The target was a DUF2508 family protein from Brevibacillus: MIPRALRKLEFAKRGEQMKDLAQTLALLSDQEITLIRKVETCEAYLTIIFAYTEQEGHNYHLVAIEEIMKAVCALQCAWLTDLYHIRLEKAFITNRLQHERGVEQ

The starting binder was a 118-residue nanobody: EVQLVESGGRLVRTGGSLRLSCAASGSTSSIFIMGWFRQAPGKEREVVALINRRVGLTWHADFVKGRFTISRDNAKNTVYLQMNSLKPEDTAVYYCAAMTRSSYDDYWGQGTQVTVSS

Computed backbone of the complex, before any changes:
Amino acid sequence: MIPRALRKLEFAKRGEQMKDLAQTLALLSDQEITLIRKVETCEAYLTIIFAYTEQEGHNYHLVAIEEIMKAVCALQCAWLTDLYHIRLEKAFITNRLQHERGVEQ
Amino acid sequence: EVQLVESGGRLVRTGGSLRLSCAASGSTSSIFIMGWFRQAPGKEREVVALINRRVGLTWHADFVKGRFTISRDNAKNTVYLQMNSLKPEDTAVYYCAAMTRSSYDDYWGQGTQVTVSS
């Protein structure tokens, strides 16, 4: 016969693990929002540089313009890499939380 | 609303070459990024290469160091991954991914298996 105190300890430990996962998910969601804003900023500036180059690019060194756009794209891709990793980790944690909820419900 | 279908994965020998394809369909006009990821057994999924659709600029992970090249065919809404000098550590399921501009939602294909034998 399992003592009632040991069962209460097992519930408390499981509840604390679920709380830790929920806190981790909230932190990742904040990081996701920041990364989305950074990626969005890069896309906005690429749009402006592309449009300006169409209108005024003949007044400048076109290879230098291409290198500027490559630098912005490289930064955008680095932040996209982080964003995709955050989203994959969030999906893993979300599935764990939903599986544990489905078992209890 | 965006569907991605990969193809071209197969068994190849070390040092060999392979080209993967990913065709996008559905509401493709909002896609601003497409790319390739891979996941080996027991490892985390990792980014291999990305392409910005608007300007056509590309990014490649350091671990592929000029061995892999992402490219696009906008007329076919397709991106490619040319894989050269393949090594056993390149063995993985390769996933196509896309991101849309308005919601920054990501879309994934079902994956295509690449196996590199010694």
């Amino acid at each position: 016969m399992i003592p009632r105190a040991l069962r209460k300890l097992e519930f408390a430990k499981r509840g604390e693990q679920m709380k830790d996962l929920a806190q981790t998910l909230a932190l990742l969601s904040d990081q996701e929002i920041t990364l989305i804003r950074k990626v969005e900023t890069c896309e906005a500036y690429l749009t402006i540089i592309f449009a300006y180059t169409e209108q005024e690019g003949h007044n400048y060194h076109l290879v230098a313009i291409e290198e500027i756009m490559k630098a912005v794209c490289a930064l955008q891709c680095a932040w996209l890499t982080d964003l995709y990793h955050i989203r994959l980790e969030k999906a893993f944690i979300t599935n764990r939380l939903q599986h544990e909820r489905g078992v209890e419900q | 609303e965006v569907q991605l279908v990969e193809s071209g994965g197969r068994l190849v020998r070390t040092g060999g070459s392979l080209r993967l394809s990913c065709a996008a369909s559905g509401s493709t006009s909002s896609i601003f990024i497409m790319g390739w990821f891979r996941q080996a057994p027991g490892k985390e999924r990792e980014v291999v290469a990305l392409i910005n659709r608007r300007v056509g600029l590309t990014w490649h992970a350091d671990f592929v160091k000029g061995r892999f090249t992402i490219s696009r065919d906008n007329a076919k809404n397709t991106v490619y991954l040319q894989m050269n000098s393949l090594k056993p550590e390149d063995t993985a399921v390769y996933y196509c991914a896309a991101m849309t501009r308005s919601s920054y939602d990501d879309y994934w294909g079902q994956g295509t298996q690449v196996t590199v034998s010694s």

The site lay on the target's helices, with I36, V39, E40, E43, T47 and F50 along one stretch and residues from M69 to L88 along another. The nanobody covered it with all three CDR loops and part of its framework. All structures and binding outcomes described here were predicted from modeled complexes, not measured.

Numbering is sequential along each chain and follows no antibody scheme. Every replacement was made in the binder, starting from the best design at that point, called the parent.

## Variant 1: F32→V/N52→S

Binder F32 (CDR1) lay against target V39 and E43, while N52 (CDR2) hydrogen-bonded to target E43 and Q76. With both replacements present, the predicted hold on the target loosened. No reliable pose emerged, but the smaller side chains may have fallen short of these partners.

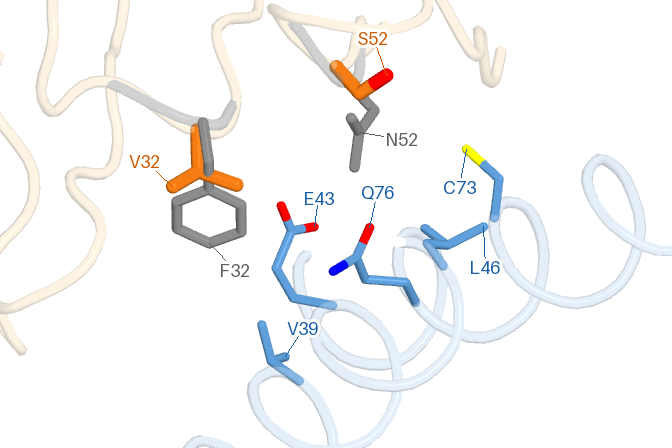
F32→V/N52→S on the parent's pose, with old side chains gray, new ones orange, and target V39, E43, L46, C73 and Q76 blue. Only one of the repeated predictions is pictured each time, with dashes for its possible hydrogen bonds; the description keeps to bonds found in a majority of the models.

## Variant 2: R54→D/Y104→N

Binder R54 (CDR2) formed a salt bridge with target E43 and a hydrogen bond with T47. Binder Y104 (CDR3) covered target I36, V39 and E40 and made a backbone hydrogen bond with R87. The pair was expected to weaken binding. Although the pose was uncertain, aspartate could have repelled E43, and asparagine offered less nonpolar surface.

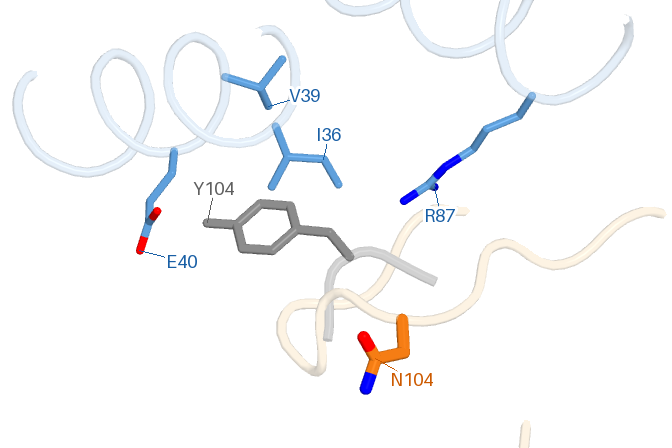
Y104→N on the parent's pose, near target I36, V39, E40 and R87.

## Variant 3: F32→K/R54→N

Both original residues touched target E43, with F32 also reaching target V39 and R54 reaching target T47. Computed affinity went down. The variant could not be placed confidently; lysine's charge apparently did not make up for losing a ring and the arginine salt bridge.

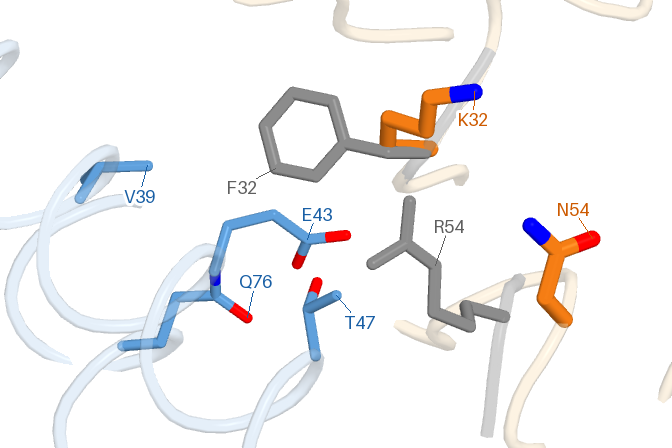
F32→K/R54→N on the parent's pose, near target V39, E43, T47 and Q76.

## Variant 4: I33→F/M99→L

Binder I33 (CDR1) and M99 (CDR3) met at target L80, and the methionine also contacted target L83 and Y84. With the parent as baseline, the replacements lowered predicted affinity. The new contacts were unresolved, though a bulky ring and a branched leucine may have fitted poorly around L80.

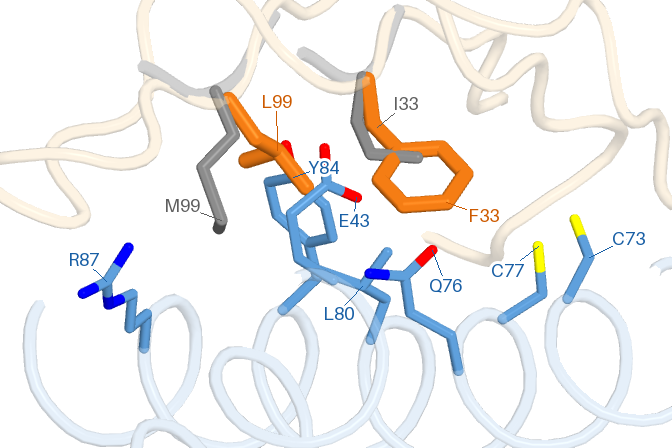
I33→F/M99→L on the parent's pose, near target C77, L80 and Y84.

## Variant 5: L57→F

Binder L57 (CDR2) rested on target M69, K70 and C73. Against the parent, modeled binding was stronger, and this variant became the new parent. Phenylalanine contacted K70 and C73 but no longer M69. Its flat ring may have suited the helix surface, although the contacts alone did not explain the gain.

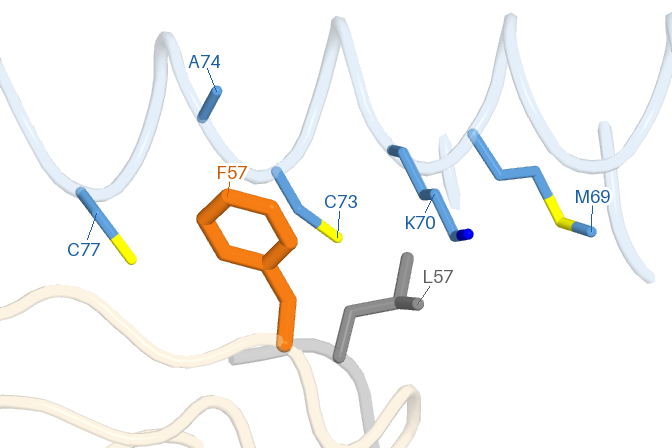
L57→F beside target M69, K70, C73, A74 and C77.

## Variant 6: F32→Y/Y104→D

The binder's two rings shared target V39, with F32 extending to target E43 and Y104 to target I36, E40 and R87. Once both were replaced, the predicted hold loosened sharply. No dependable pose was found. Aspartate near the acidic E40 was a plausible cause, but the added hydroxyl at binder position 32 could also have contributed.

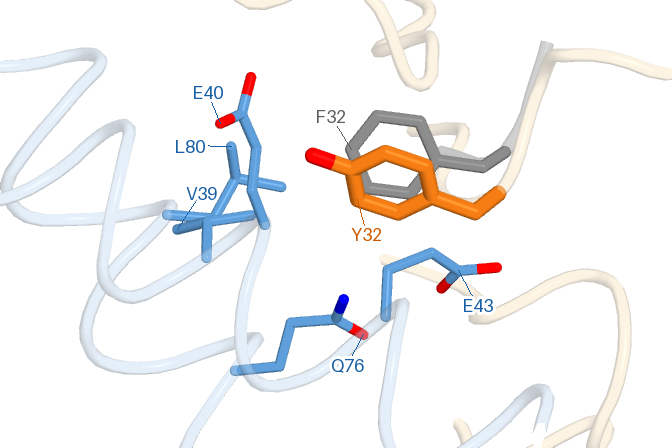
F32→Y beside target V39, E40, E43, Q76 and L80.

## Variant 7: Y104→A/D106→E

Binder Y104 covered the target's I36, V39 and E40 patch, and D106 (CDR3) formed a salt bridge with target R87. The models suggested much weaker binding and gave no trustworthy pose. Since glutamate preserved the charge, loss of the large ring seemed the likelier cause.

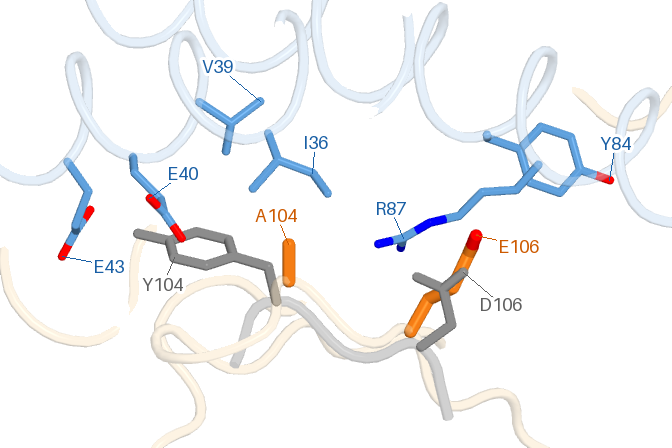
Y104→A/D106→E beside target I36, V39, E40, Y84 and R87.

## Variant 8: N52→G

In this parent, binder N52 hydrogen-bonded to target Q76. Computed affinity fell steeply. The pose was uncertain, but this single replacement suggested that the position needed a side chain, either to engage the target or to limit the loop flexibility that glycine allows.

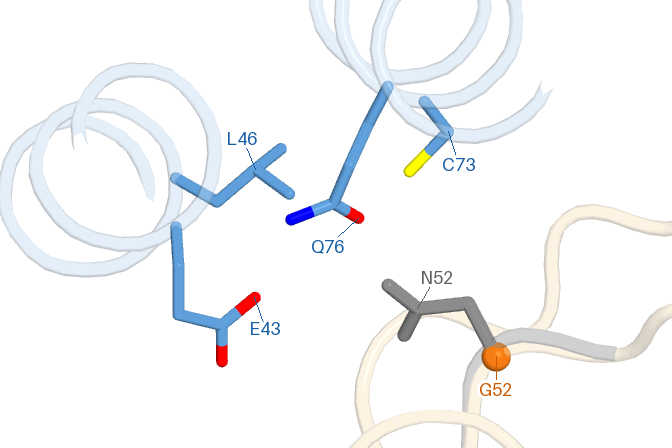
N52→G on the parent's pose, near target E43, L46, C73 and Q76.

## Variant 9: A98→L/Y104→G

Binder A98 (CDR3) only grazed target Y84, whereas Y104 engaged target I36, V39, E40 and R87. Relative to the parent, the pair lowered predicted affinity. New contacts could not be assigned. Glycine presumably left the patch uncovered, and leucine may have crowded the base of the loop.

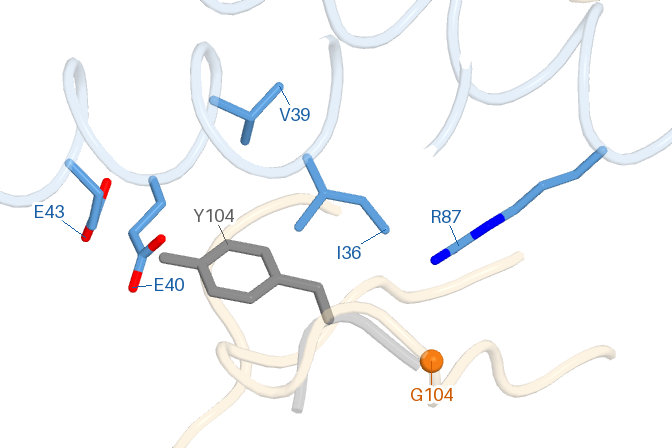
Y104→G on the parent's pose, near target I36, V39, E40 and R87.

## Variant 10: I33→V/N52→H

Binder I33 touched target L80, and N52 hydrogen-bonded to target Q76. Modeled binding was stronger than the parent's, and both replacements were carried forward. Valine retained the L80 contact, while histidine hydrogen-bonded to target E43 and lay against L46 and C73. A ring able both to pack and to hydrogen-bond may have suited this mixed surface, although neither replacement was tested alone.

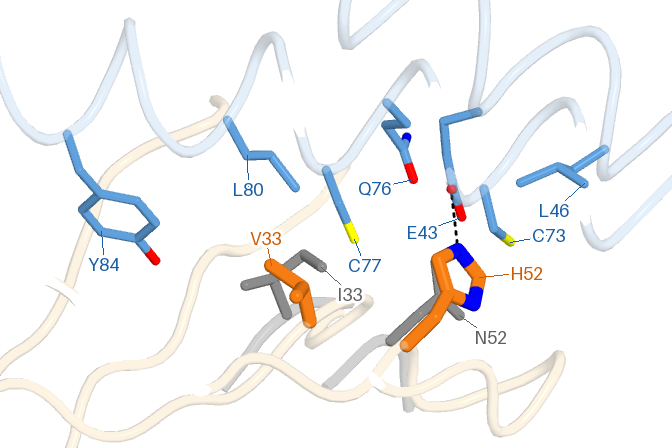
I33→V/N52→H beside target E43, L46, C73, Q76 and L80.

## Variant 11: Y104→N

Binder Y104 still lay across target I36, V39 and E40, with its backbone hydrogen bond to R87. With asparagine in its place, the predicted hold loosened greatly, and no reliable pose remained. Because this replacement stood alone, it supported the inference that a short polar side chain could not cover the patch adequately.

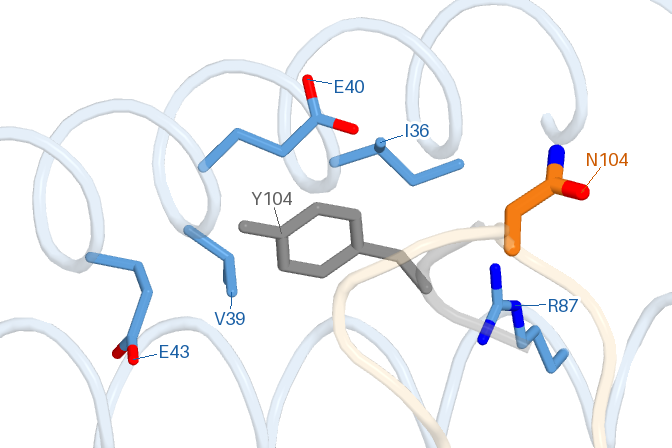
Y104→N beside target I36, V39, E40, E43 and R87.

## Variant 12: A98→K/R101→W

Binder A98 brushed target Y84, and R101 (CDR3) formed a salt bridge with target E43. The pair was expected to weaken binding substantially. Lysine found no steady partner, while tryptophan contacted target I36, V39, E40 and E43 and made a backbone hydrogen bond with R87. Binder Y104 lost target V39, and binder M99 lost target L83 and Y84. Tryptophan may thus have competed for an occupied patch while sacrificing a salt bridge, though lysine could also have disturbed the loop.

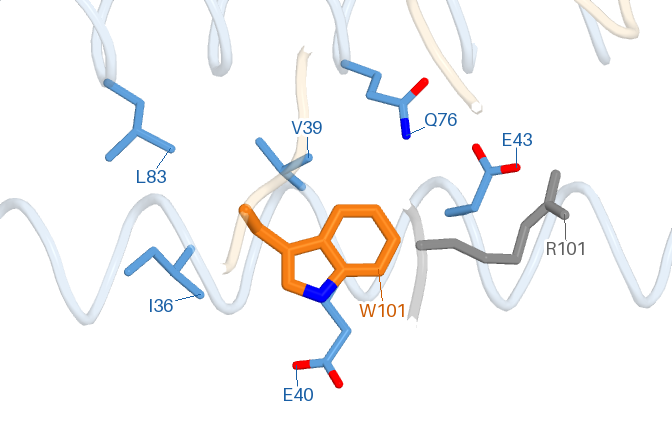
R101→W, with the parent laid onto the new pose, near target I36, V39, E40 and E43.

## Variant 13: F32→H/Y104→I

Binder F32 now contacted target V39, E43, Q76 and L80, while Y104 kept its usual partners. Computed affinity dropped markedly, and the pose was unresolved. Histidine may have been too polar, or isoleucine, which branches next to the backbone, may have fitted badly.

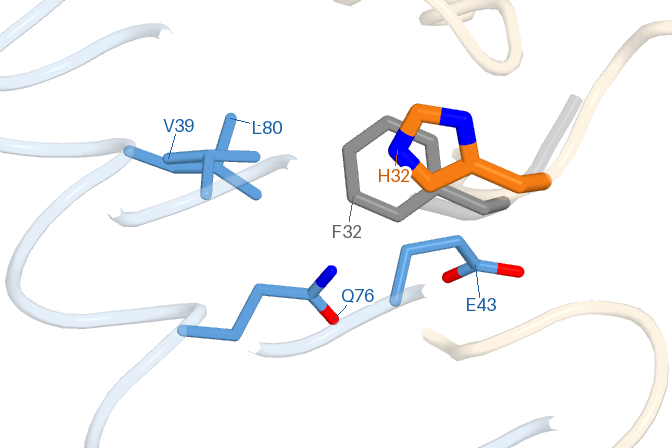
F32→H beside target V39, E43, Q76 and L80.

## Variant 14: F57→I/Y104→D

Binder F57 spanned target K70, C73, A74 and C77, and Y104 covered target I36, V39 and E40. Predicted affinity fell far below the parent's baseline. Without a dependable pose, lost ring packing and repulsion between aspartate and E40 both remained plausible reasons.

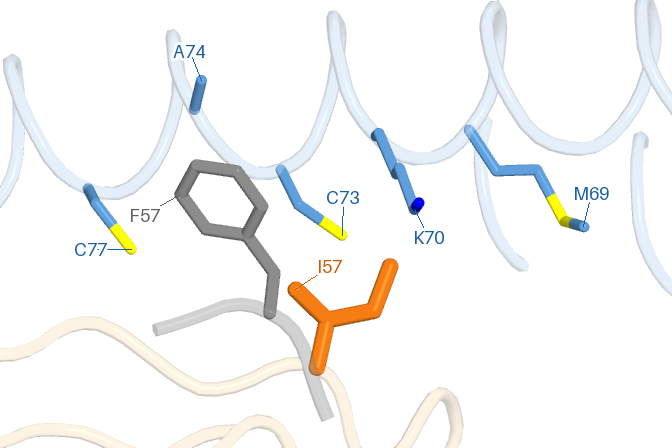
F57→I beside target M69, K70, C73, A74 and C77.

## Variant 15: Y104→L/D106→W

Binder Y104 covered target I36, V39 and E40, and D106 paired with target R87. Compared with the parent, modeled binding was stronger, and this variant took its place. Leucine kept the tyrosine's contacts, including the backbone hydrogen bond with R87, suggesting that an aromatic ring was unnecessary. Tryptophan gave up the salt bridge and only skimmed target Y84.

In the binder's framework, E44 gained contact with target L88, V47 reached target Y84, and R45 made a backbone hydrogen bond with that tyrosine. Binder F32, R45 and M99 lost target L80, L88 and L83, respectively. The gain may have reflected this resettling and could not be assigned to either replacement.

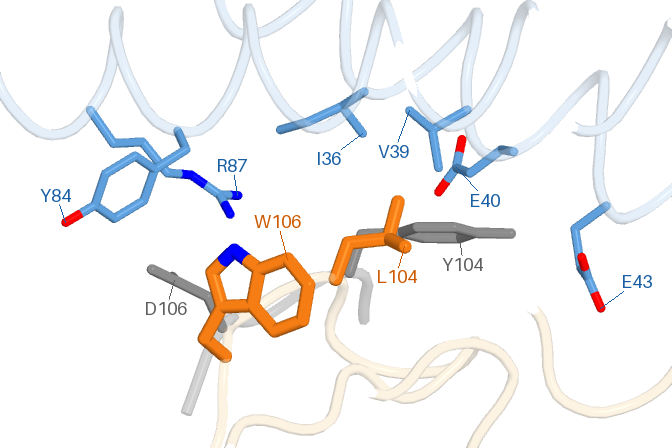
Y104→L/D106→W beside target I36, V39, E40, Y84 and R87.

## Variant 16: F57→I/L104→V

Binder F57 lay along target K70, C73, A74 and C77, and L104 sat on target I36, V39 and E40. With both replaced, the predicted hold loosened severely. The binder could not be placed reliably; the smaller, β-branched side chains may have left either patch poorly covered.

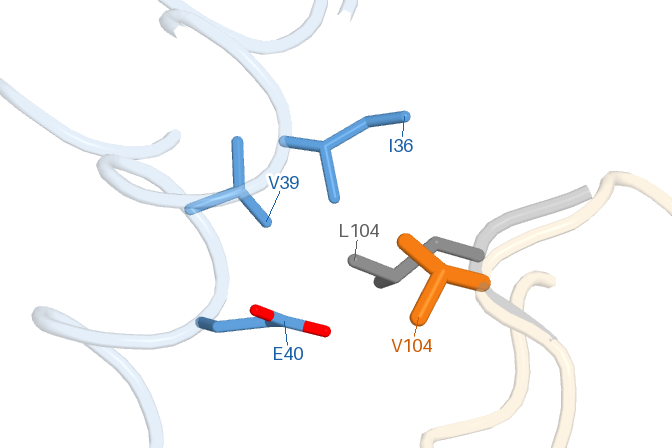
L104→V on the parent's pose, near target I36, V39 and E40.

## Variant 17: H52→N/W59→V

Binder H52 hydrogen-bonded to target E43 and Q76 and touched L46 and C73, while W59 (CDR2) rested on target C77 and T81. The models suggested far weaker binding, with no settled pose. Asparagine had served in earlier parents, so losing tryptophan's broad surface may have mattered, but the two effects were not separated.

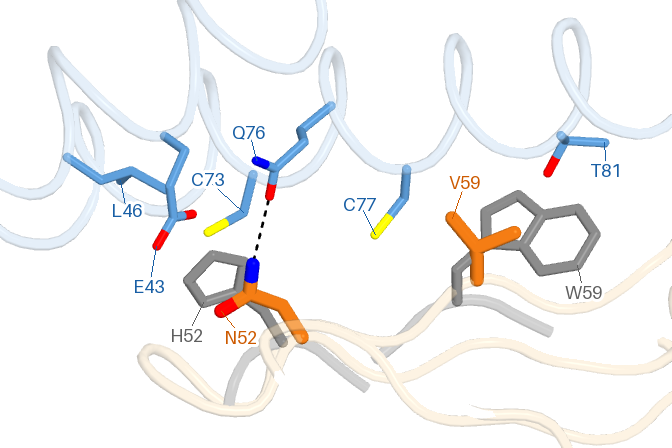
H52→N/W59→V beside target E43, L46, C73, Q76, C77 and T81.

## Final design and target preferences

Variant 15 was the best design, with far better predicted binding than the start. It carried I33→V/N52→H/L57→F/Y104→L/D106→W.

Final sequence: EVQLVESGGRLVRTGGSLRLSCAASGSTSSIFVMGWFRQAPGKEREVVALIHRRVGFTWHADFVKGRFTISRDNAKNTVYLQMNSLKPEDTAVYYCAAMTRSSLDWYWGQGTQVTVSS

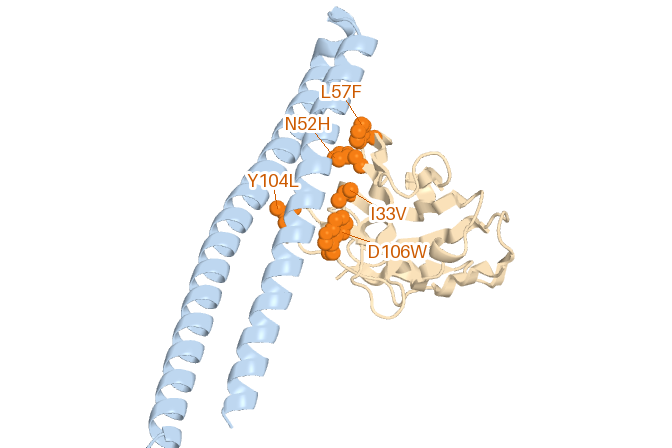
The final complex, with the target pale blue, the binder pale orange and side chains that differ from the start as orange spheres.

The predictions favored nonpolar coverage around a polar center. Binder position 104 needed a sizeable hydrophobic side chain, leucine or tyrosine, over target I36, V39 and E40. Position 57 favored phenylalanine along target K70 to C77. Position 52 favored a hydrogen-bonding side chain facing target E43 and Q76, with histidine also packing against L46 and C73.

The best design also kept binder R54 and R101 paired with target E43, and binder D105 with target R87. Binder F32 covered target V39, binder W59 covered target C77 and T81, and binder V33 and M99 met target L80. Framework F37, V47 and W108 surrounded target Y84. These roles were inferred from contacts or paired replacements, not individual tests.

The predictions argued most directly against glycine at binder position 52 and asparagine at 104. Paired replacements further suggested avoiding tiny, acidic or β-branched residues at 104, keeping the hydrophobic rings at 32, 57 and 59, and preserving the arginines that faced target E43.